# Mutating a minibinder against prefoldin subunit beta

The surface this binder covered combined an exposed beta-strand edge, the helices beside it and a short connecting loop. It belongs to prefoldin subunit beta from unclassified Candidatus Micrarchaeota. All structures and binding effects described here were predicted by computer, and none was measured.

Target sequence: MDSLPEDMKRDVVEFQQLQQQLQMVAMQRQQSSLALAELAKAGEEVAKSSGKCYRFAGSVMVPKEKAALEAELKEEKESLDLRQGMFQKQEDKLRERLSTLQKKFAEFSTKQQKPSGKEAA

Starting binder, 69 residues: MLSEEEKREARKRALFIAKEFIAENAPRGVITDEKIVEVMKKLFKLAEKGEIDEEAVREFVEEMEKLLS

The two are predicted to dock like this:
């Protein structure tokens, strides 16, 4: 046994690819989490305001009524909550796949350390 | 007299500066402070004229730091 079996070599490549995918999805989940925190801060600022609000849109600041802006922020929160949930599910699936491969590698390593006792049976 | 290329570059600089300020200080682009709005409008007015230079950028940053202190 001077090298890994071919199916284990493919599993190692898959593991590395899944780690890269997990990094990407985890970053997307973190970005949506940051956006939700920003929405909460924006909502606090709007709630404290006396009714004059503005929103930066491209290269202009758009005057917004307080109630209209609150409705916009609520809709954006609902959309980001859905995206956060989607990324969390994707992250969970990737972590489960990685855990399965890790167990497979651990079982192979254990078998490599054990002598074949079944020859005597 | 500024060329059309110089005016476009000044507008790009103003937009970059405004976006950096918004990203750091105005969550979701929301602004509720009229003094901040006035300073932002000054920057865009200069950009429309193609008059964004390093002095204008420095003054913008200094005014915003005072308002945020």
């Amino acid at each position: 046994m001077d090298s890994l079996p071919e199916d284990m070599k493919r599993d190692v490549v898959e593991f590395q690819q899944l780690q890269q995918q997990l990094q990407m999805v985890a970053m997307q989940r973190q970005q949506s989490s940051l956006a939700l925190a920003e929405l909460a801060k924006a909502g606090e600022e709007v709630a404290k305001s006396s009714g004059k609000c503005y929103r930066f849109a491209g290269s202009v600041m758009v005057p917004k009524e307080k109630a209209a802006l609150e409705a916009e922020l609520k809709e954006e929160k609902e959309s980001l909550d859905l995206r956060q949930g989607m990324f969390q599910k994707q992250e969970d699936k990737l972590r489960e796949r990685l855990s399965t491969l890790q167990k497979k590698f651990a079982e192979f390593s254990t078998k490599q350390q054990k002598p074949s006792g079944k020859e005597a049976a | 007299m500024l060329s059309e290329e110089e005016k476009r570059e000044a507008r790009k600089r103003a937009l970059f500066i405004a976006k950096e300020f918004i990203a750091e200080n105005a969550p979701r682009g929301v602004i509720t402070d009229e003094k901040i709005v006035e300073v932002m409008k000054k920057l865009f007015k200069l950009a429309e004229k193609g008059e964004i230079d390093e002095e204008a950028v420095r003054e913008f940053v200094e005014e915003m730091e005072k308002l945020l202190s």

In the starting model, binder Gly29 and Ile31 formed backbone hydrogen bonds with Phe56 and Tyr54 on the target strand. Binder Pro27, Arg28, Val30 and Thr32 lay against the target helix carrying Glu38, Ala42 and Glu45, while the binder's first two helices covered target Phe56, Ser59 and Met61.

Each step mutated the template, meaning the best design so far, and was compared with it.

## Step 1: Histidines in place of Thr32 and Phe44

Thr32, on the binder's strand, had touched target Glu45 and Ser49, while Phe44, in its second helix, had touched target Phe56 and Ser59. With both turned to histidine, predicted affinity was far lower. No reliable pose emerged to show which mutation was responsible.

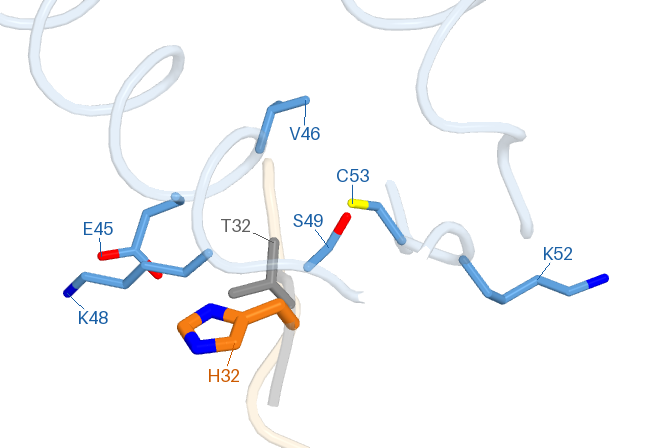
Histidine (orange) in place of binder Thr32 (gray), with target residues including Glu45 and Ser49 in blue. Here and below, any dashes link polar atoms that lie close in one sampled model; the text counts only contacts that most of the models share.

## Step 2: Alanine in place of Arg28, asparagine in place of Thr32

The binder's loop residue Arg28 had rested against target Glu38, Leu39 and Ala42 and formed a salt bridge with Glu76. Its backbone bonded to target Arg55, whose positive charge lay near its own. Thr32 had met target Glu45 and Ser49.

This pair made a poorer predicted binder. Ala28 touched target Leu39 and bonded through its backbone to Glu38 and Arg55, while Asn32 bonded to the backbone of target Glu45. Losing either the salt bridge or threonine's packing could have been the cause.

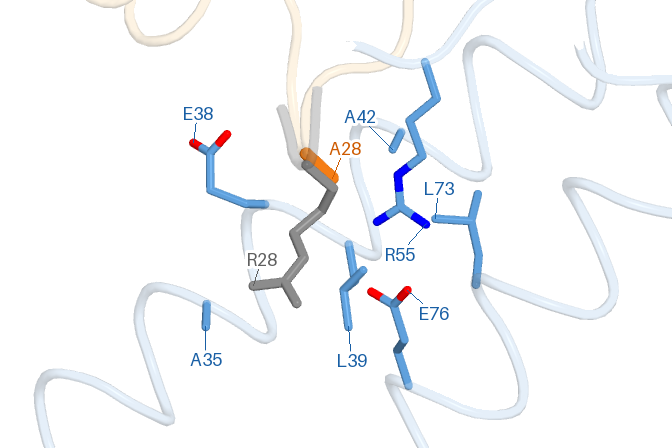
Alanine in place of binder Arg28, with target Glu38, Leu39, Arg55 and Glu76.

## Step 3: Alanine in place of Val57

Val57, in the binder's third helix, had no lasting contact with the target. Predicted affinity stayed about the same, and the mutation was not kept. Although the pose shifted, alanine made no steady contact either, which probably explains the indifference.

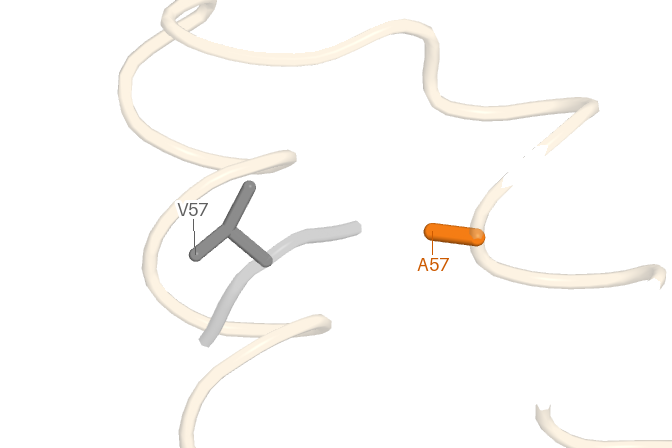
Alanine in place of binder Val57, with the old binder overlaid on the new pose and no target residue near enough to draw.

## Step 4: Tyrosine in place of Leu15

From the binder's first helix, Leu15 had reached target Ser59. The mutant was neither a better nor a poorer predicted binder, so the template stood. Tyr15 found no steady partner in the shifted pose, suggesting that the Ser59 contact was dispensable.

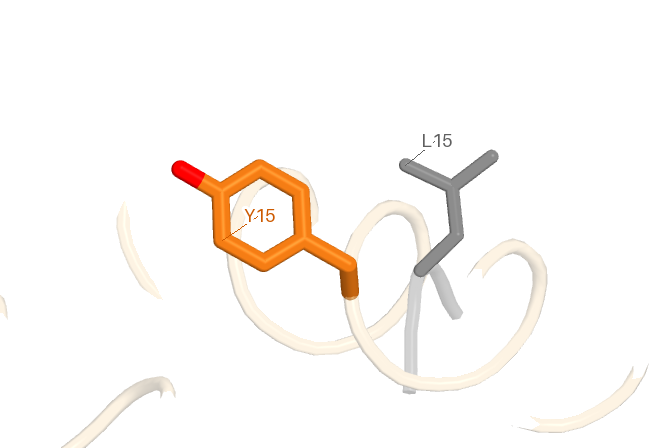
Tyrosine in place of binder Leu15, with the old binder laid onto the new pose and no target residue within drawing range.

## Step 5: Phenylalanine in place of Val30, serine in place of Phe44

Val30, on the binder's strand, had sat against target Ala42 and Leu69, and Phe44 against target Phe56 and Ser59. Predicted affinity came out lower. In a shifted pose, Phe30 kept valine's partners and added target Arg55, Glu72 and Leu73, whereas Ser44 made no steady contact. The larger ring may have crowded the strand, or serine may have removed useful hydrophobic packing.

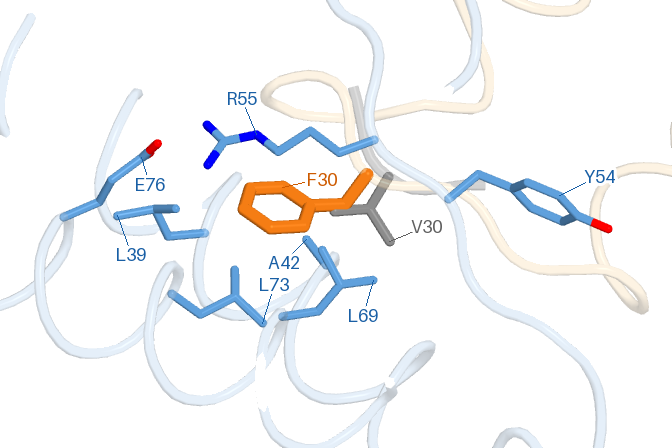
Phenylalanine in place of binder Val30, with target Ala42, Arg55, Leu69 and Leu73.

## Step 6: Leucine in place of Met40

Met40, in the binder's second helix, had leaned on target Phe56 and Met61. The swap left predicted affinity essentially unchanged and was not adopted. Leucine lost both contacts, so they probably contributed little.

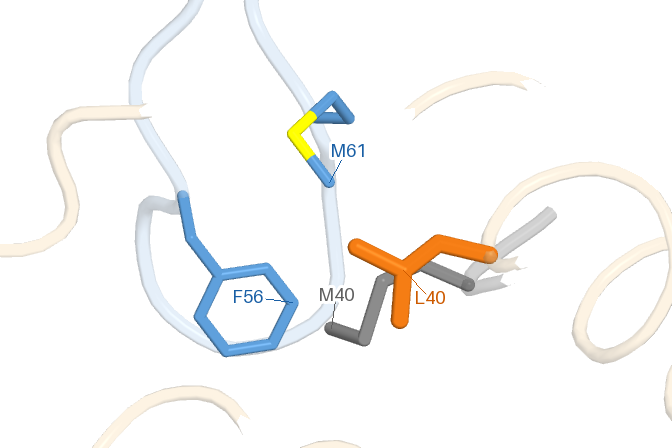
Leucine in place of binder Met40, with target Phe56 and Met61.

## Step 7: Glycine in place of Arg28, valine in place of Ile31

Binder Arg28 had contacted target Glu38, Leu39, Ala42, Arg55 and Glu76. Ile31 had paired with the backbone of target Tyr54 and touched Met61. The result was a poorer predicted binder.

The pose moved, with the Gly28 backbone bonding to target Glu38 and Arg55, and Val31 keeping isoleucine's contacts while adding target Phe56. Glycine's flexibility and missing side chain are plausible causes, but valine cannot be cleared.

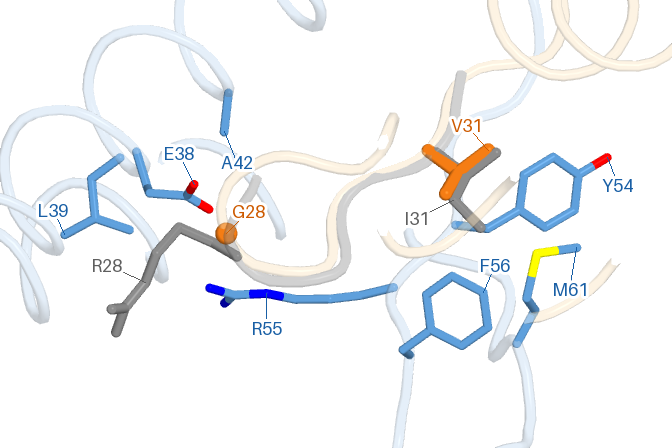
Glycine and valine in place of binder Arg28 and Ile31, with target Glu38, Tyr54, Arg55, Phe56 and Met61.

## Step 8: Tryptophan in place of Ile31

Here binder Ile31, the partner of target Tyr54 and Met61, was changed alone. Predicted affinity was lower. Trp31 preserved the backbone bond and spread over target Tyr54, Phe56 and Met61, but the pose shifted, separating binder Ile22 from target Phe56 and binder Thr32 from target Glu45. Accommodating the bulky ring seems to have cost more than it gained.

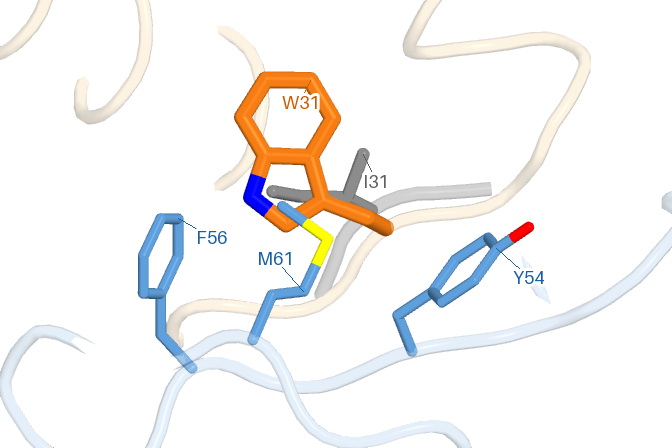
Tryptophan in place of binder Ile31, with target Tyr54, Phe56 and Met61.

## Step 9: Lysine in place of Gly29, aspartate in place of Glu34

Gly29, in the binder's loop, had paired with the backbone of target Phe56, while Glu34, in the second helix, had only grazed target Lys52. Together the mutations gave a poorer predicted binder.

In an altered pose, Lys29 retained the bond and also lay against Phe56, and Asp34 brushed target Ser49 and Ser50. These contacts do not explain the loss, although glycine may suit the loop's backbone shape better.

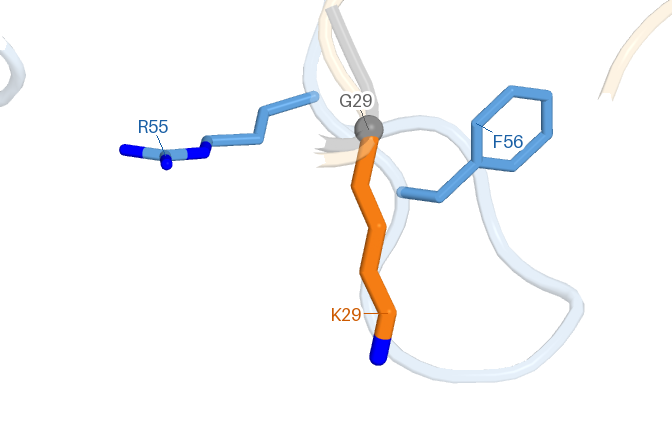
Lysine in place of binder Gly29, with target Arg55 and Phe56.

## Step 10: Lysine in place of Pro27, tyrosine in place of Ile31

The binder's loop residue Pro27 had nestled against target Glu38, Lys41 and Ala42, and Ile31 had engaged target Tyr54 and Met61. Predicted affinity fell steeply, and the binder could not be placed with confidence. Lysine may have loosened the loop or repelled target Lys41, and tyrosine may have posed the same size problem as tryptophan.

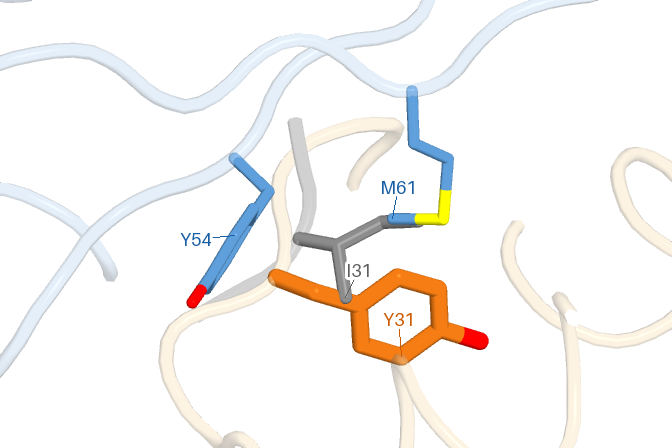
Tyrosine in place of binder Ile31, with target Tyr54 and Met61.

## Step 11: Glutamine in place of Leu15, glutamate in place of Thr32

Binder Leu15 had touched target Ser59, and Thr32 had touched target Glu45 and Ser49. This was a far poorer predicted binder, with no dependable pose. Repulsion between the new glutamate and target Glu45 is one possibility, though a polar glutamine could also have disturbed the binder's helix packing.

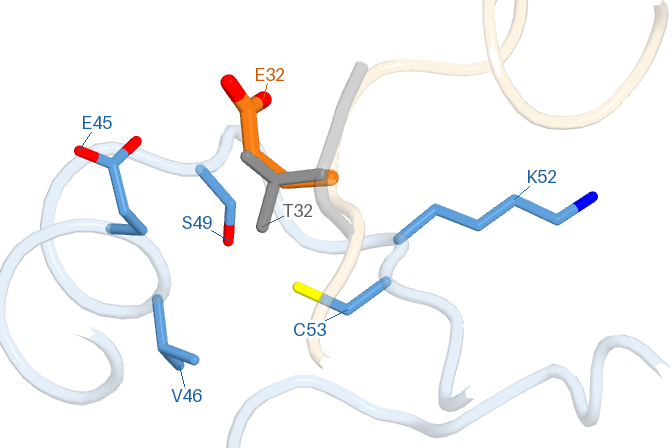
Glutamate in place of binder Thr32, with target Glu45, Ser49 and Lys52.

## Step 12: Asparagines in place of Arg28 and Thr32

Binder Arg28 had linked the target's Glu38 helix with Arg55 and Glu76, while Thr32 had sat by target Glu45 and Ser49. Predicted affinity was much lower, and no trustworthy pose was found. The design differed from that of step 2 only at position 28, hinting that asparagine suited this spot beside target Leu39 less well than alanine.

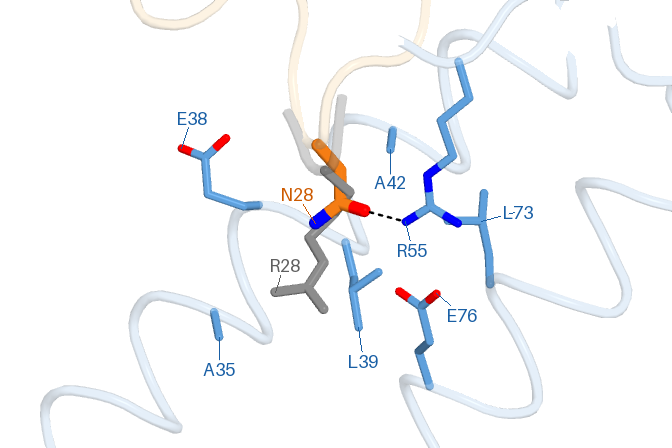
Asparagine in place of binder Arg28, with target Glu38, Leu39, Arg55 and Glu76.

## Step 13: Alanine in place of Thr32

This time binder Thr32, next to target Glu45 and Ser49, was mutated by itself. It became a poorer predicted binder. Ala32 still touched target Glu45 but traded Ser49 for Val46. Threonine's branched shape favors strands and its hydroxyl suits polar neighbors, so alanine may have lost on both fronts.

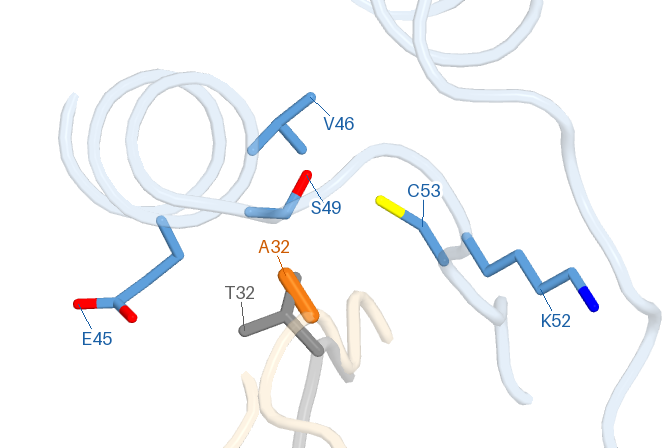
Alanine in place of binder Thr32, with target Glu45, Val46 and Ser49.

## Step 14: Leucine in place of Ile22

Ile22, in the binder's first helix, had rested on target Phe56. With leucine there, predicted affinity was higher, and this design became the template.

Leu22 touched the same ring. Elsewhere, binder Val30 gained contact with target Arg55, and binder Met40 lost target Phe56, but both changes had also appeared in steps that brought no gain. More likely, leucine's shape fitted better or its stronger helix preference steadied the binder.

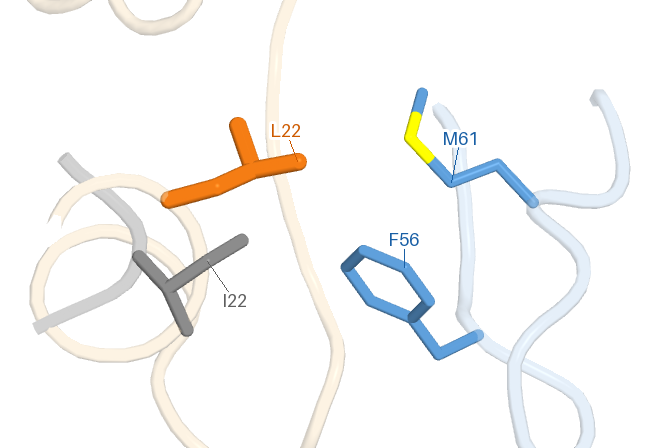
Leucine in place of binder Ile22, with target Phe56 and Met61 and the old binder overlaid on the new pose.

## Step 15: Threonine in place of Ile31, asparagine in place of Asp33

In the Leu22 template, binder Ile31 had both paired with and lain against target Tyr54. Asp33, starting the second helix, had touched target Gly51 and hydrogen-bonded to Lys52 and Tyr54. The double mutant had lower predicted affinity.

Thr31 kept the backbone bond but packed against target Phe56 instead, and Asn33 merely skimmed target Glu45. Losing the Asp33 network is a likely cause, though a more polar position 31 may have contributed.

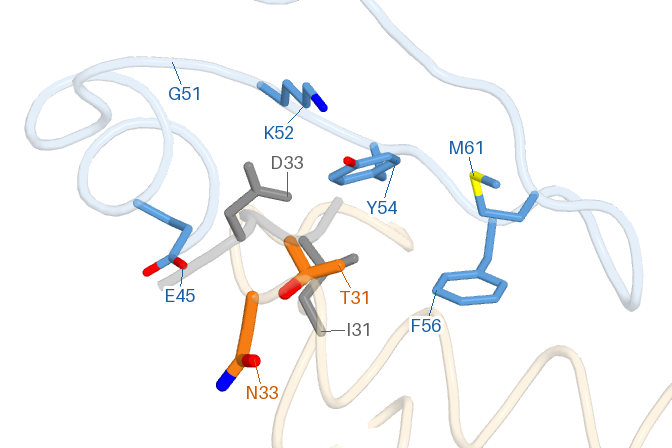
Threonine and asparagine in place of binder Ile31 and Asp33, with target Glu45, Lys52, Tyr54 and Phe56.

## Step 16: Methionine in place of Ile31, glutamine in place of Glu34

Binder Ile31 had engaged target Tyr54, while Glu34 in this template had hydrogen-bonded to target Ser49 and Ser50 and to the backbone of Ser50 and Gly51. A poorer predicted binder resulted.

Met31 held on to target Tyr54 and added Met61. Gln34 still bonded to the serines but lost the loop backbone. A carboxylate may grip that backbone better than an amide, or flexible methionine may support the strand less well than isoleucine.

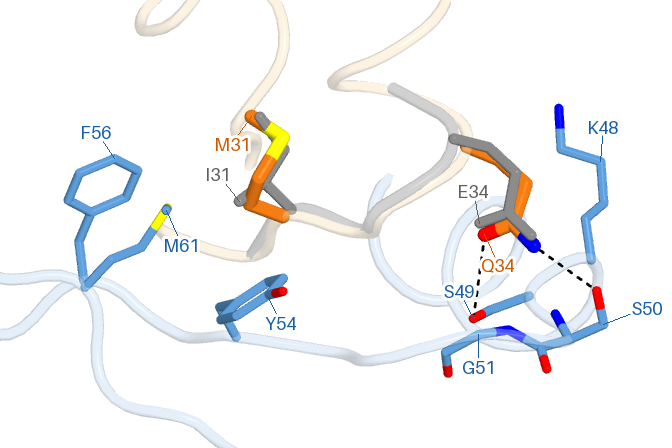
Methionine and glutamine in place of binder Ile31 and Glu34, with target Ser49, Ser50, Gly51, Tyr54 and Met61.

## Step 17: Glutamate in place of Lys12

Lys12, in the binder's first helix, had no persistent target contact. Reversing its charge left predicted affinity about level, and the template was retained. Glu12 also stayed clear of the target, probably too distant for its charge to matter.

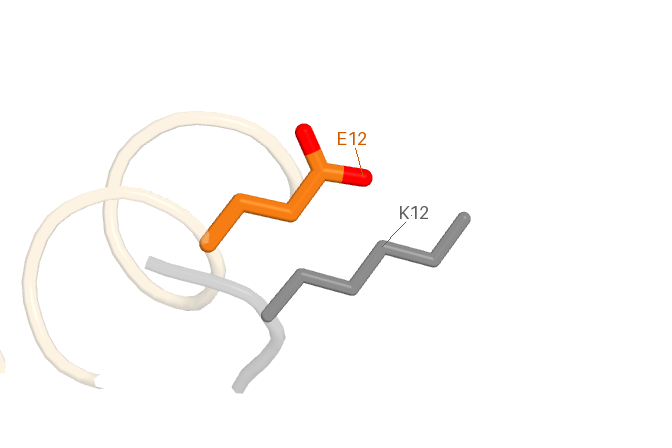
Glutamate in place of binder Lys12, with no target residue close enough to show.

## Step 18: Alanine in place of Arg28, leucine in place of Phe44

Binder Arg28 had touched target Glu38 and Leu39, bridged to Glu76 and bonded through its backbone to the like-charged Arg55. Phe44 had no steady target contact in this template. The pair produced a better predicted binder, and both mutations were kept.

Ala28 still lay against target Glu38 and Leu39, with its backbone bonded to Glu38 and Arg55. Leu44 stayed off the target, and binder Leu67 gained a backbone bond to target Lys52. Relieving repulsion from Arg55 may have outweighed the lost salt bridge, or leucine may have improved the binder's own packing. Neither mutation was tested alone, and Ala28 had been part of a poorer design in step 2, with a different partner and template.

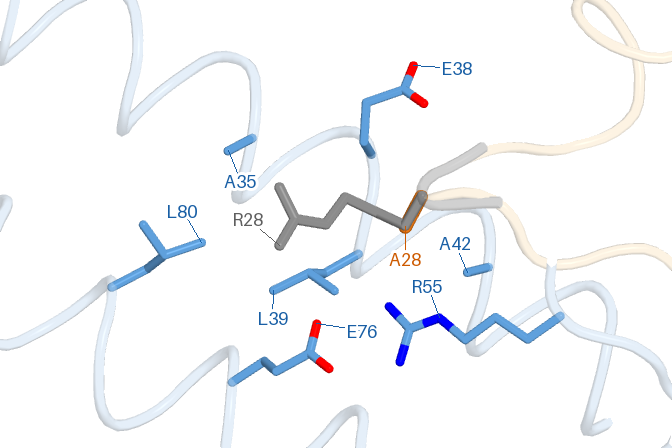
Alanine in place of binder Arg28, with target Glu38, Leu39, Arg55 and Glu76.

## The final design

The best design carried leucine in place of Ile22, alanine in place of Arg28 and leucine in place of Phe44. It was a far better predicted binder than the starting design, with a confidently modelled interface.

Final sequence: MLSEEEKREARKRALFIAKEFLAENAPAGVITDEKIVEVMKKLLKLAEKGEIDEEAVREFVEEMEKLLS

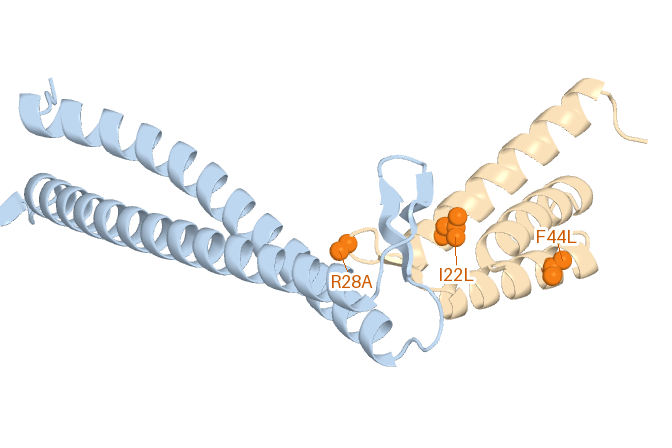
The whole final complex, with the target pale blue, the binder pale orange and side chains that differ from the start as orange spheres.

## What this target wants from a binder

The predictions favored an interface centered on binder positions 27 to 34, with Gly29, Ile31 and Asp33 pairing backbone to backbone with target Phe56, Tyr54 and Lys52. Compact side chains at Pro27, Ala28, Val30 and Thr32 fitted against the target helices, while acidic Asp33 and Glu34 hydrogen-bonded around the target loop from Ser49 to Lys52. Near the binder's C terminus, hydrophobic Met64 and Leu67 covered target Met61.

Leucine was favored at binder position 22 and, together with Ala28, at 44. Neither leucine was among the final target contacts, so their role may be structural. The single mutations at binder positions 12, 15, 40 and 57 made little difference.

The clearest things to avoid in the binder were tryptophan at 31 and alanine at 32, each of which lowered predicted affinity alone. Paired mutations argued more tentatively against other replacements there, lysine at 27 or 29, phenylalanine at 30, glycine or asparagine at 28, polar residues at 44, and amides at 33 or 34. Overall, the predictions favored modest side chains that preserved the strand's fit over larger ones that touched more of the target.